# Shaping a minibinder against 3-dehydroquinate dehydratase

The target is 3-dehydroquinate dehydratase from Lactobacillus.

Target sequence: MNCEVRKITFDDGQVRDAFVNKQKSAAEILDYTAKLANSKHMMEWRLDCFENATQMNHVIELANEINENFPDLYLMITFRSQKNGGHTELDSEDAYLNLVKILIEFQLSDAVDIELNHTSDRVEDLIACAHRQNMHVSQSEF

Starting binder: MIVELDEDSAVINVDDRVDIYYKNLILLVTDSKGRAAIIDPETGDVYYINDDKDIKVERLGDGEYEVTFPDPDEPVEIIVR

Folding the sequences together gives this model.
């Protein structure tokens, strides 16, 4: 099975290879995870490709289901904003920052991607918050 | 959890079980557009996904908030971490 793999460098210098999940529905996301989780150790979930990416109750429910069904899988959540090539439009830069804050505060994953080309004080606060939650951070430049 | 509205609003009480290692966030979600108001119970600050400010939040007291959804699509759900 062909799968997309990315080399992820976290801001503490650690490097991991992750398969990338860009599936649209919850069922497809779970099925794709199930096919690769036995042979792969880390998944990057491209949340912006999820059809319910802005319905945080659905995002939380699915993240919990991934963590429960695949407890040995290292999970990174990436919401790629539309300005940086993502597939879900948000109304503002603040909406992106608030979405990422929810991902961190609810501790939905082992790692999170944070885009650096936003308001610098808000980005710095998100990075600090993720580190306090013991989440690894992928800092993405554009 | 599903919230019963009185017309278009509800009064929400944040649980006093806030752990010193966590902040409680209240997510107010409707089915129609993913509208959500996110409340930081320590500061009373309100944040929005998709910058939709139709949802009104009024702090009634410590840990007590009145939330109004103009023209809500049920069910309305509250999520607390």
């Amino acid at each position: 099975m062909n799968c997309e793999v990315r080399k992820i460098t976290f801001d503490d210098g650690q490097v991991r290879d992750a398969f990338v999940n860009k599936q649209k529905s919850a069922a497809e996301i779970l099925d794709y995870t199930a096919k690769l989780a036995n042979s792969k150790h880390m998944m990057e979930w491209r949340l912006d490709c999820f059809e319910n990416a802005t319905q945080m109750n659905h995002v939380i429910e699915l993240a919990n289901e991934i963590n429960e069904n695949f407890p040995d899988l290292y999970l990174m959540i990436t919401f790629r904003s539309q300005k940086n090539g993502g597939h879900t439009e948000l109304d503002s830069e603040d909406a992106y920052l608030n979405l990422v804050k929810i991902l961190i505060e609810f501790q939905l994953s082992d790692a999170v991607d944070i885009e650096l080309n936003h308001t610098s004080d808000r980005v710095e606060d998100l990075i600090a918050c993720a580190h306090r939650q013991n989440m690894h951070v992928s800092q993405s430049e554009f | 959890m599903i919230v019963e509205l009185d017309e278009d609003s509800a009064v929400i009480n944040v649980d006093d079980r806030v752990d010193i290692y966590y902040k409680n966030l209240i997510l107010l979600v409707t089915d129609s557009k993913g509208r959500a108001a996110i409340i930081d119970p320590e500061t009373g600050d309100v944040y929005y996904i998709n910058d939709d400010k139709d949802i009104k939040v009024e702090r009634l007291g410590d840990g007590e908030y009145e939330v109004t959804f103009p023209d809500p699509d049920e069910p309305v759900e509250i999520i607390v971490r």

All structures and binding effects here are predictions from modelled interfaces, not measurements.

## 1. Binder positions 21, 27 and 50

According to the model, putting threonine in place of Tyr21, tryptophan in place of Leu27 and histidine in place of Asn50 likely diminishes binding. No reliable pose emerges. Leu27 originally grazes the target's hydrophobic Met56, Ile60, Ile102 and Phe106, where tryptophan may be too bulky, although any of the replacements could be responsible.

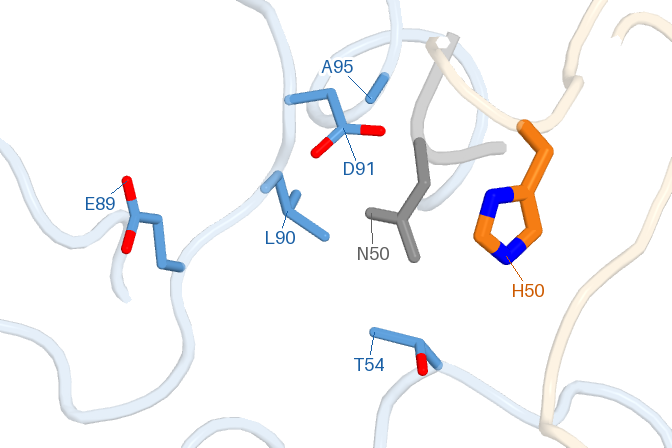
Histidine (orange) in place of Asn50 (gray), overlaid on the earlier pose, with target Thr54, Leu90, Asp91 and Ala95 (blue). Each close-up shows one of several predicted models, with close polar atoms joined by dashes; only those that persist from model to model count as bonds in the text.

## 2. Binder positions 23, 80 and 81

With glutamate in place of Lys23, asparagine in place of Val80 and lysine in place of Arg81, the modelled complex appears about as stable as the starting one. Lys81 gives up arginine's salt bridge to target Glu105 and rests against target Phe106 and Gln107, suggesting that the bridge is dispensable or compensated. The replacements are not kept.

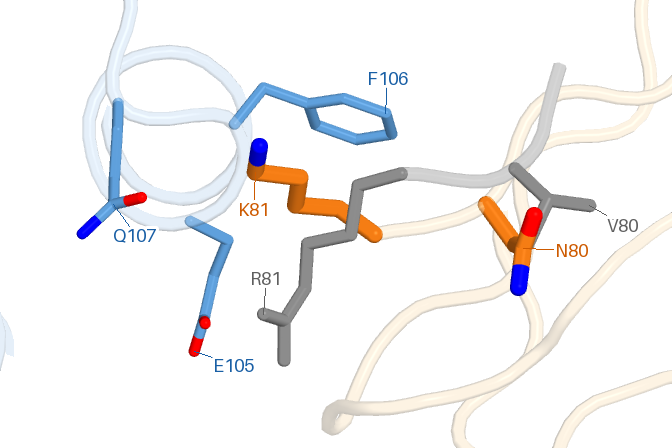
Lysine in place of Arg81 and asparagine in place of Val80, with target Glu105, Phe106 and Gln107.

## 3. Binder positions 27, 29 and 51

For the candidate with alanine in place of Leu27, tryptophan in place of Val29 and glutamine in place of Asp51, predicted affinity falls below that of the start. Its placement is uncertain. Alanine may leave the target's hydrophobic patch less covered, while tryptophan may crowd target Asn57, against which Val29 lay.

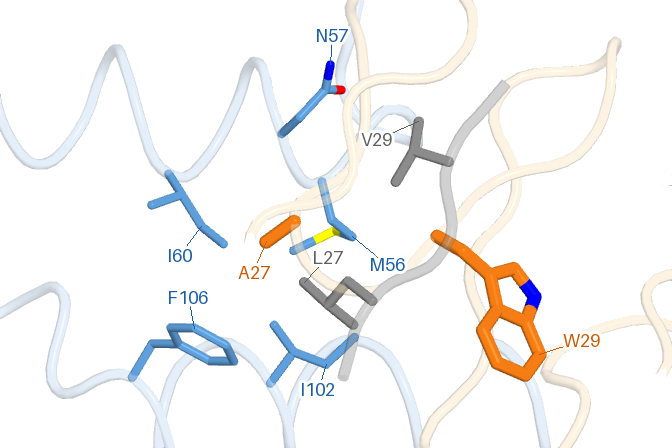
Alanine in place of Leu27 and tryptophan in place of Val29, overlaid on the earlier pose, with target Met56, Asn57 and Ile60.

## 4. Binder positions 22, 27 and 51

Phenylalanine in place of Tyr22, methionine in place of Leu27 and glutamate in place of Asp51 are predicted to leave binding essentially unchanged. The longer Glu51 reaches from its loop to hydrogen-bond with target Ser92 but also approaches target Asp94, so repulsion may cancel the benefit. The starting design stays.

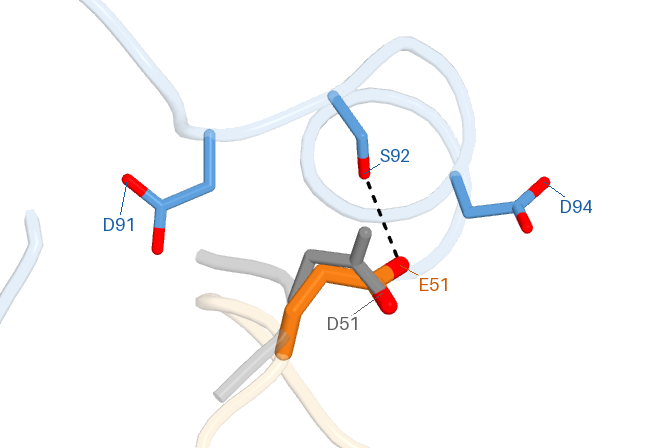
Glutamate in place of Asp51, with target Asp91, Ser92 and Asp94.

## 5. Binder positions 27, 51 and 77

The candidate with arginine in place of Leu27, histidine in place of Asp51 and isoleucine in place of Glu77 shows a computed loss in affinity against the start. It has no dependable pose. Arginine would bring charge near hydrophobic target residues, and isoleucine cannot reproduce Glu77's side-chain hydrogen bond to target Asn57; either might contribute.

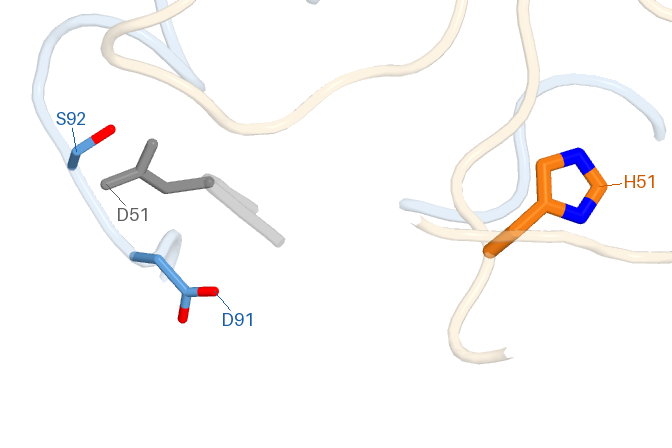
Histidine in place of Asp51, overlaid on the earlier pose, with target Asp91 and Ser92.

## 6. Binder positions 25, 31 and 79

Valine in place of Leu25, leucine in place of Asp31 and tyrosine in place of Ile79 leave the predicted hold looser than at the start. The new contacts are unresolved. Ile79 originally nestles against target Asn57, Ile60 and Phe106, where tyrosine may fit poorly, and valine may shorten Leu25's reach toward target Glu105.

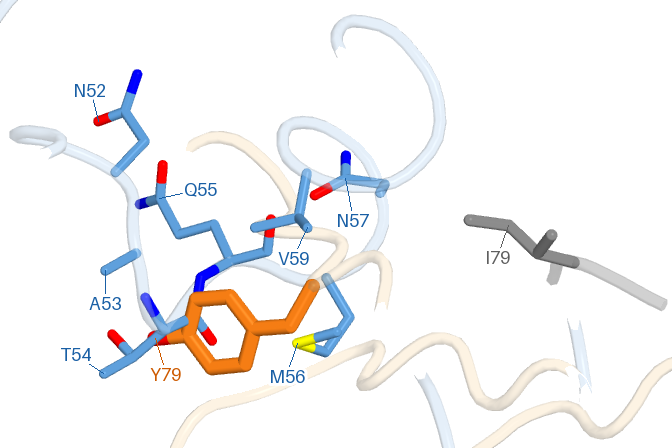
Tyrosine in place of Ile79, overlaid on the earlier pose, with target Gln55, Met56 and Asn57.

## 7. Binder positions 29, 31 and 81

The model indicates that alanine in place of Val29, glutamate in place of Asp31 and glutamine in place of Arg81 likely weaken binding relative to the start. No convincing pose results. Alanine offers target Asn57 less surface, and neutral glutamine cannot form a salt bridge with target Glu105, losses that may add up.

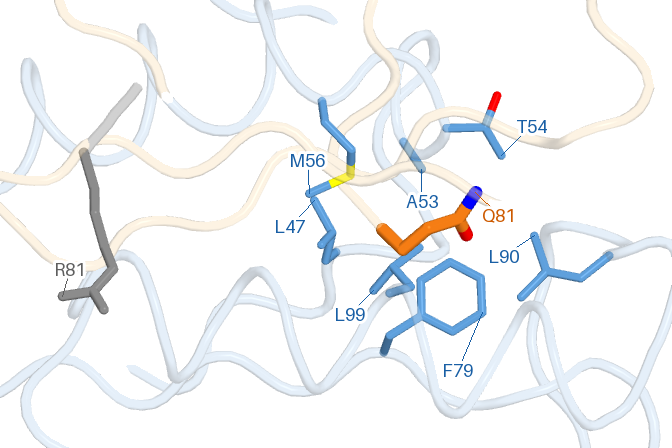
Glutamine in place of Arg81, overlaid on the earlier pose, with target Thr54, Met56, Leu90 and Leu99.

## 8. Binder positions 23, 29 and 81

Carrying glutamate in place of Lys23, isoleucine in place of Val29 and phenylalanine in place of Arg81, the modelled complex appears less stable than the starting one. Its geometry is uncertain. Glu23 is tolerated in candidate 2, so suspicion falls on extra bulk beside target Asn57 or an uncharged ring beside target Glu105.

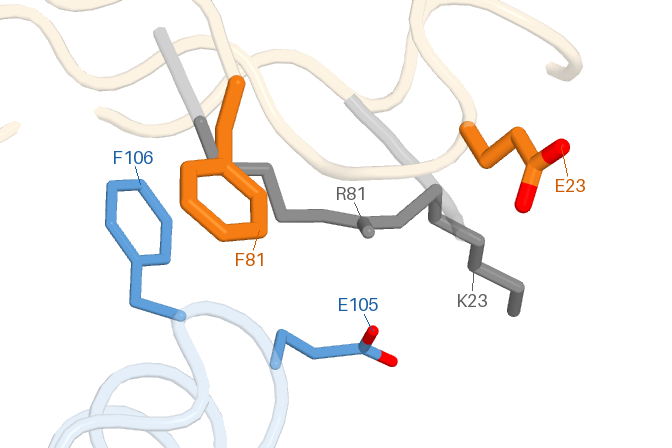
Phenylalanine in place of Arg81 and glutamate in place of Lys23, with target Glu105 and Phe106.

## 9. Binder positions 22 and 38

With phenylalanine in place of Tyr22 and threonine in place of Ile38, predicted affinity stays roughly level. Threonine, branched like isoleucine, preserves the strand's contact with target Ile102, while position 22 still has no steady partner. Binder Tyr47 also gains contact with target Ile102, without evident benefit. Neither replacement is retained.

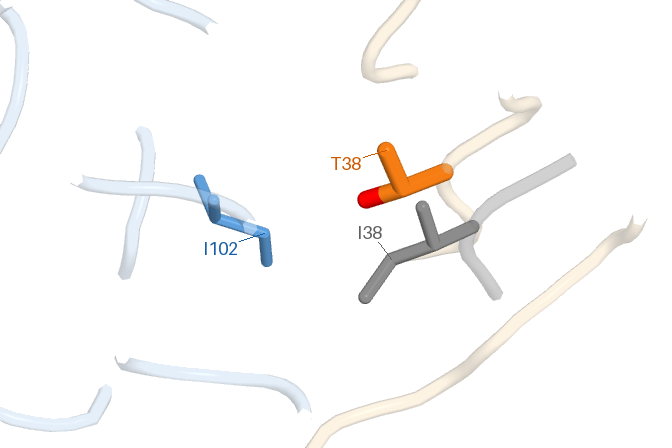
Threonine in place of Ile38, with target Ile102.

## 10. Binder positions 49, 51 and 81

Against the start, phenylalanine in place of Ile49, glutamate in place of Asp51 and leucine in place of Arg81 are predicted to make a poorer binder. The model cannot place it reliably. Ile49 originally sits against target Met56, Asn98 and Leu99, which may not accommodate a rigid ring. Losing Arg81 may also matter, whereas Glu51 is tolerated in candidate 4.

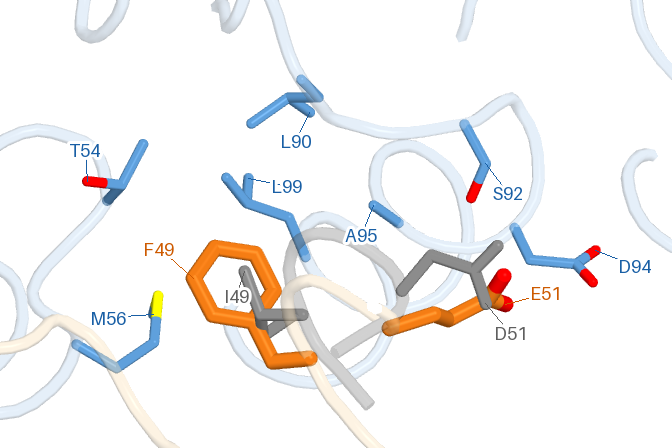
Phenylalanine in place of Ile49 and glutamate in place of Asp51, with target Met56, Ser92, Asp94 and Leu99.

## 11. Binder positions 50 and 79

Tyrosine in place of Asn50 and methionine in place of Ile79 bring a computed loss in affinity relative to the start. No clear pose is found. Asn50 only skims target Thr54, Leu90, Asp91 and Ala95, where tyrosine may lack room, and flexible methionine may fit target Ile60 and Phe106 less snugly than isoleucine.

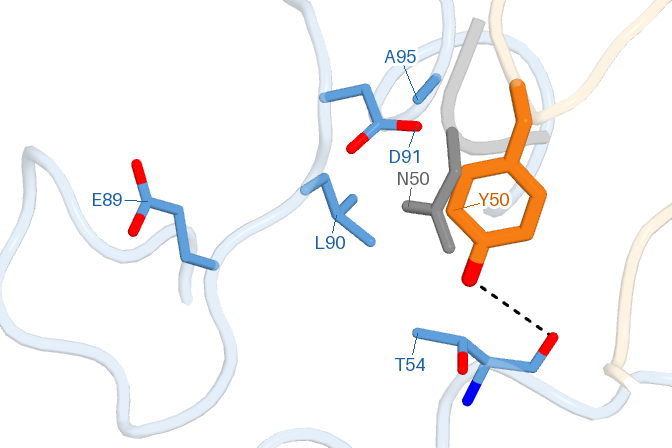
Tyrosine in place of Asn50, with target Thr54, Leu90, Asp91 and Ala95.

## 12. Binder positions 25, 27 and 34

Phenylalanine in place of Leu25, isoleucine in place of Leu27 and lysine in place of Gly34 loosen the starting design's predicted hold. The resulting contacts are too uncertain to explain why. Gly34 lies near target Thr54 and Gln55, and a side chain there might crowd them or strain the binder's backbone.

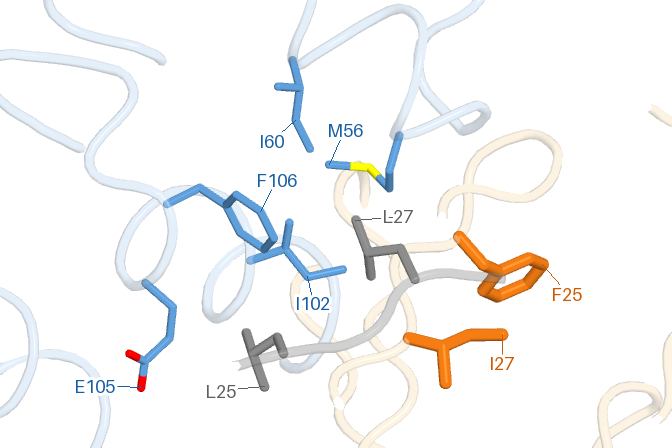
Isoleucine in place of Leu27 and phenylalanine in place of Leu25, overlaid on the earlier pose, with target Ile102, Glu105 and Phe106.

## 13. Binder positions 21, 23 and 34

By the model's account, tryptophan in place of Tyr21, arginine in place of Lys23 and proline in place of Gly34 likely diminish binding. No trustworthy pose emerges, and none of the original residues grips the target. Proline may distort its strand, since it lacks a backbone hydrogen-bond donor. The start remains the best design so far.

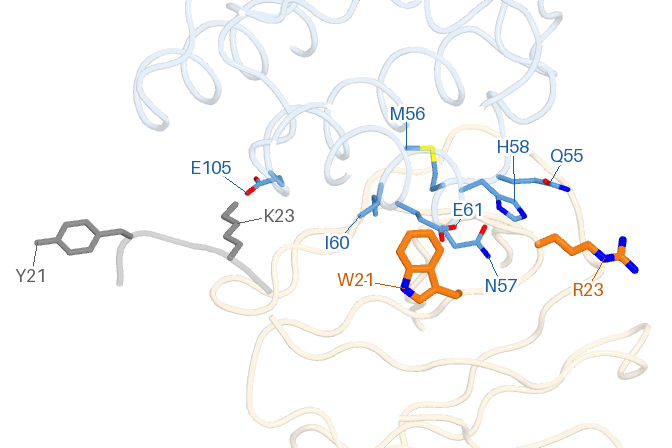
Tryptophan in place of Tyr21 and arginine in place of Lys23, overlaid on the earlier pose, with target Asn57, Ile60, Glu61 and Glu105.

## 14. Binder positions 22, 48 and 77

With arginine in place of Tyr22, asparagine in place of Tyr48 and lysine in place of Glu77, the modelled complex appears about as stable as the starting one. Position 48 keeps its hydrogen bond to target Asn98, made through the backbone, while position 77 loses its bond to target Asn57. The binder shifts, and its Tyr21 takes over from Ile79 against target Asn57, Ile60 and Phe106. Nothing is carried forward.

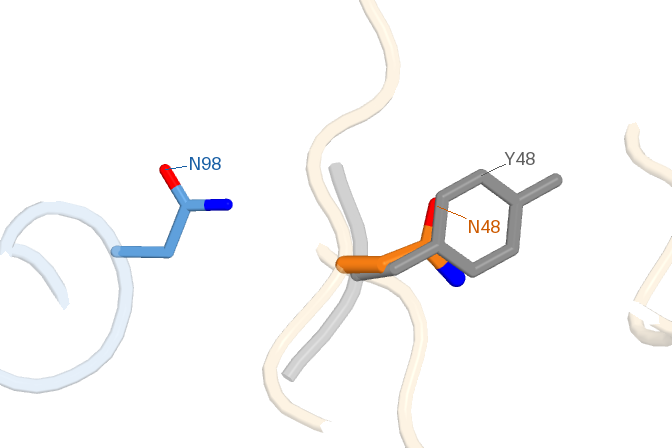
Asparagine in place of Tyr48, with target Asn98.

## 15. Binder positions 26, 30 and 32

For the candidate with lysine in place of Ile26, serine in place of Thr30 and aspartate in place of Ser32, predicted affinity rises. None of the original residues has a steady target partner. In a shifted pose, Lys26 lies against target Glu105 and Phe106, and Ser30 meets target Asn57. Lysine plausibly suits its site by offering a hydrocarbon stem to the ring and a positive tip near the acid.

Binder Tyr21 again displaces Ile79 at target Asn57 and Ile60, while binder Asp19 comes near the like-charged target Glu61. All three replacements are kept, their individual effects unknown.

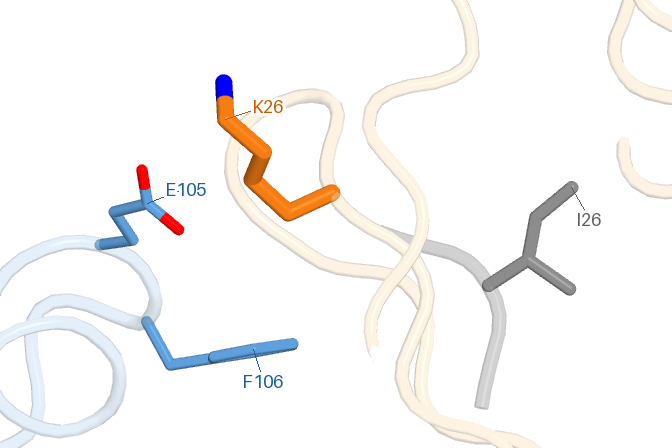
Lysine in place of Ile26, with the old binder overlaid on the new pose, beside target Glu105 and Phe106.

## 16. Binder positions 28, 30 and 47

Against the best design so far, glycine in place of Leu28, aspartate in place of Ser30 and leucine in place of Tyr47 are predicted to make a far poorer binder. It lacks a credible pose. In candidate 15, Leu28 covers target Met56, Ile60 and Phe106, while Tyr47 lies along target Asn98, Lys101 and Ile102 and hydrogen-bonds to target Glu105. Removing the leucine side chain and the phenol ring probably strips away central contacts, though Asp30 may share the blame.

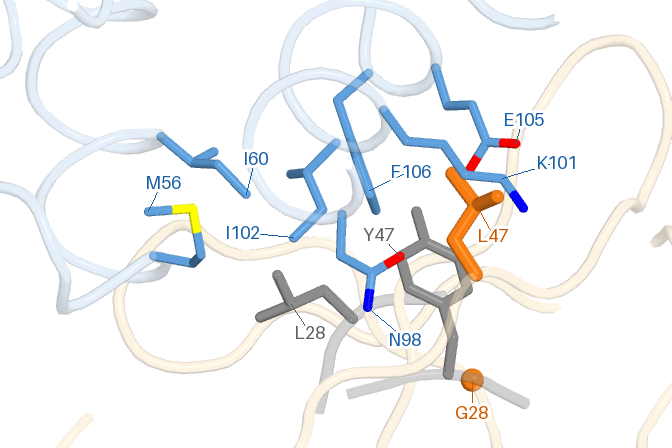
Leucine in place of Tyr47 and glycine in place of Leu28, overlaid on the earlier pose, with target Met56, Ile60, Ile102, Glu105 and Phe106.

## 17. Binder positions 51 and 77

Asparagine in place of Asp51 and valine in place of Glu77 give a large computed gain in affinity over candidate 15. Direct contacts do not explain it: Asp51 only brushed target Asp91, Glu77 had no steady partner, and neither new residue has one. Shedding negative charge may ease repulsion from an acidic target surface.

Elsewhere, binder Asp19 leaves target Glu61 for target Asn57, although binder Tyr21 loses a hydrogen bond to that glutamate. Both replacements are kept.

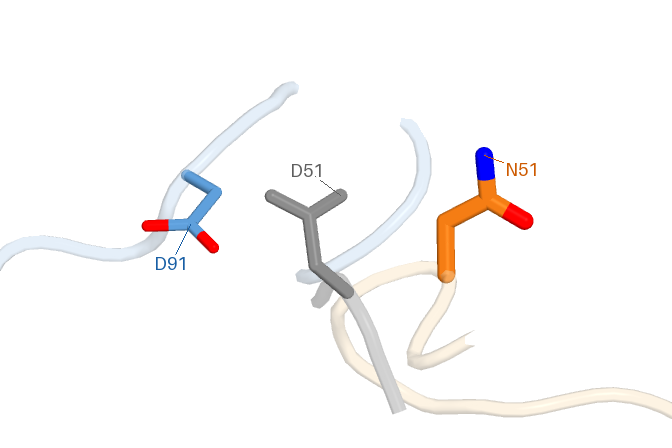
Asparagine in place of Asp51, with target Asp91.

## 18. Binder positions 10, 49 and 65

Aspartate in place of Ala10, leucine in place of Ile49 and phenylalanine in place of Tyr65 leave the predicted hold tighter than that of the best design so far. Leu49 retains contact with target Met56, Leu99 and Ile102 but not Ala95. Positions 10 and 65 have no steady target partner, though binder Val11 now meets target Glu61. A subtle reseating may be responsible, with no single replacement isolated. All three are kept.

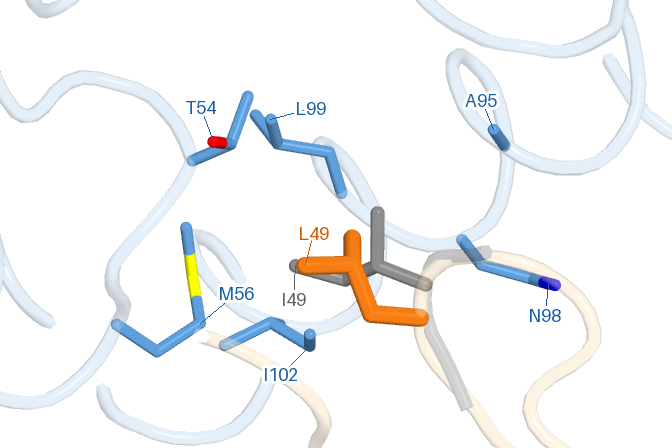
Leucine in place of Ile49, with target Met56, Ala95, Leu99 and Ile102.

## What the predictions favor

Candidate 18 is the best overall and is predicted to bind far better than the start.

Final binder: MIVELDEDSDVINVDDRVDIYYKNLKLLVSDDKGRAAIIDPETGDVYYLNNDKDIKVERLGDGEFEVTFPDPDEPVVIIVR

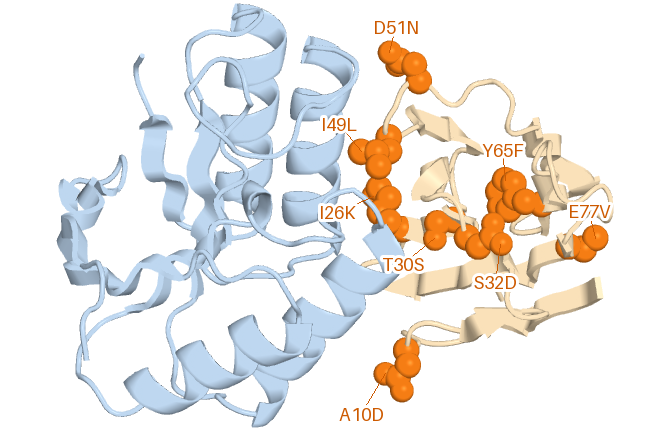
The final complex, with the target pale blue, the binder pale orange and side chains that differ from the start as orange spheres.

The predictions favor aliphatic side chains at binder positions 28, 38 and 49, together covering target Met56, Ile60, Leu99, Ile102 and Phe106. Binder tyrosines 21 and 47 combine ring packing with hydrogen bonds to target Asn64 and Glu105, respectively, and binder Lys26 spans target Glu105 and Phe106. Polar groups complete the rim: binder Asp19 bonds to target Asn57, binder Lys23 and Asn24 to the target's backbone, and the backbone of binder Tyr48 to target Asn98. Neutral residues are favored at binder positions 51 and 77 when introduced together.

The predictions most strongly disfavor the combination that trims binder Leu28 and Tyr47. In the starting design, they also disfavor every candidate that replaces Val29 or Gly34 or puts an aromatic ring at position 49, 50 or 79. Because these replacements come in groups, each is a caution rather than a rule.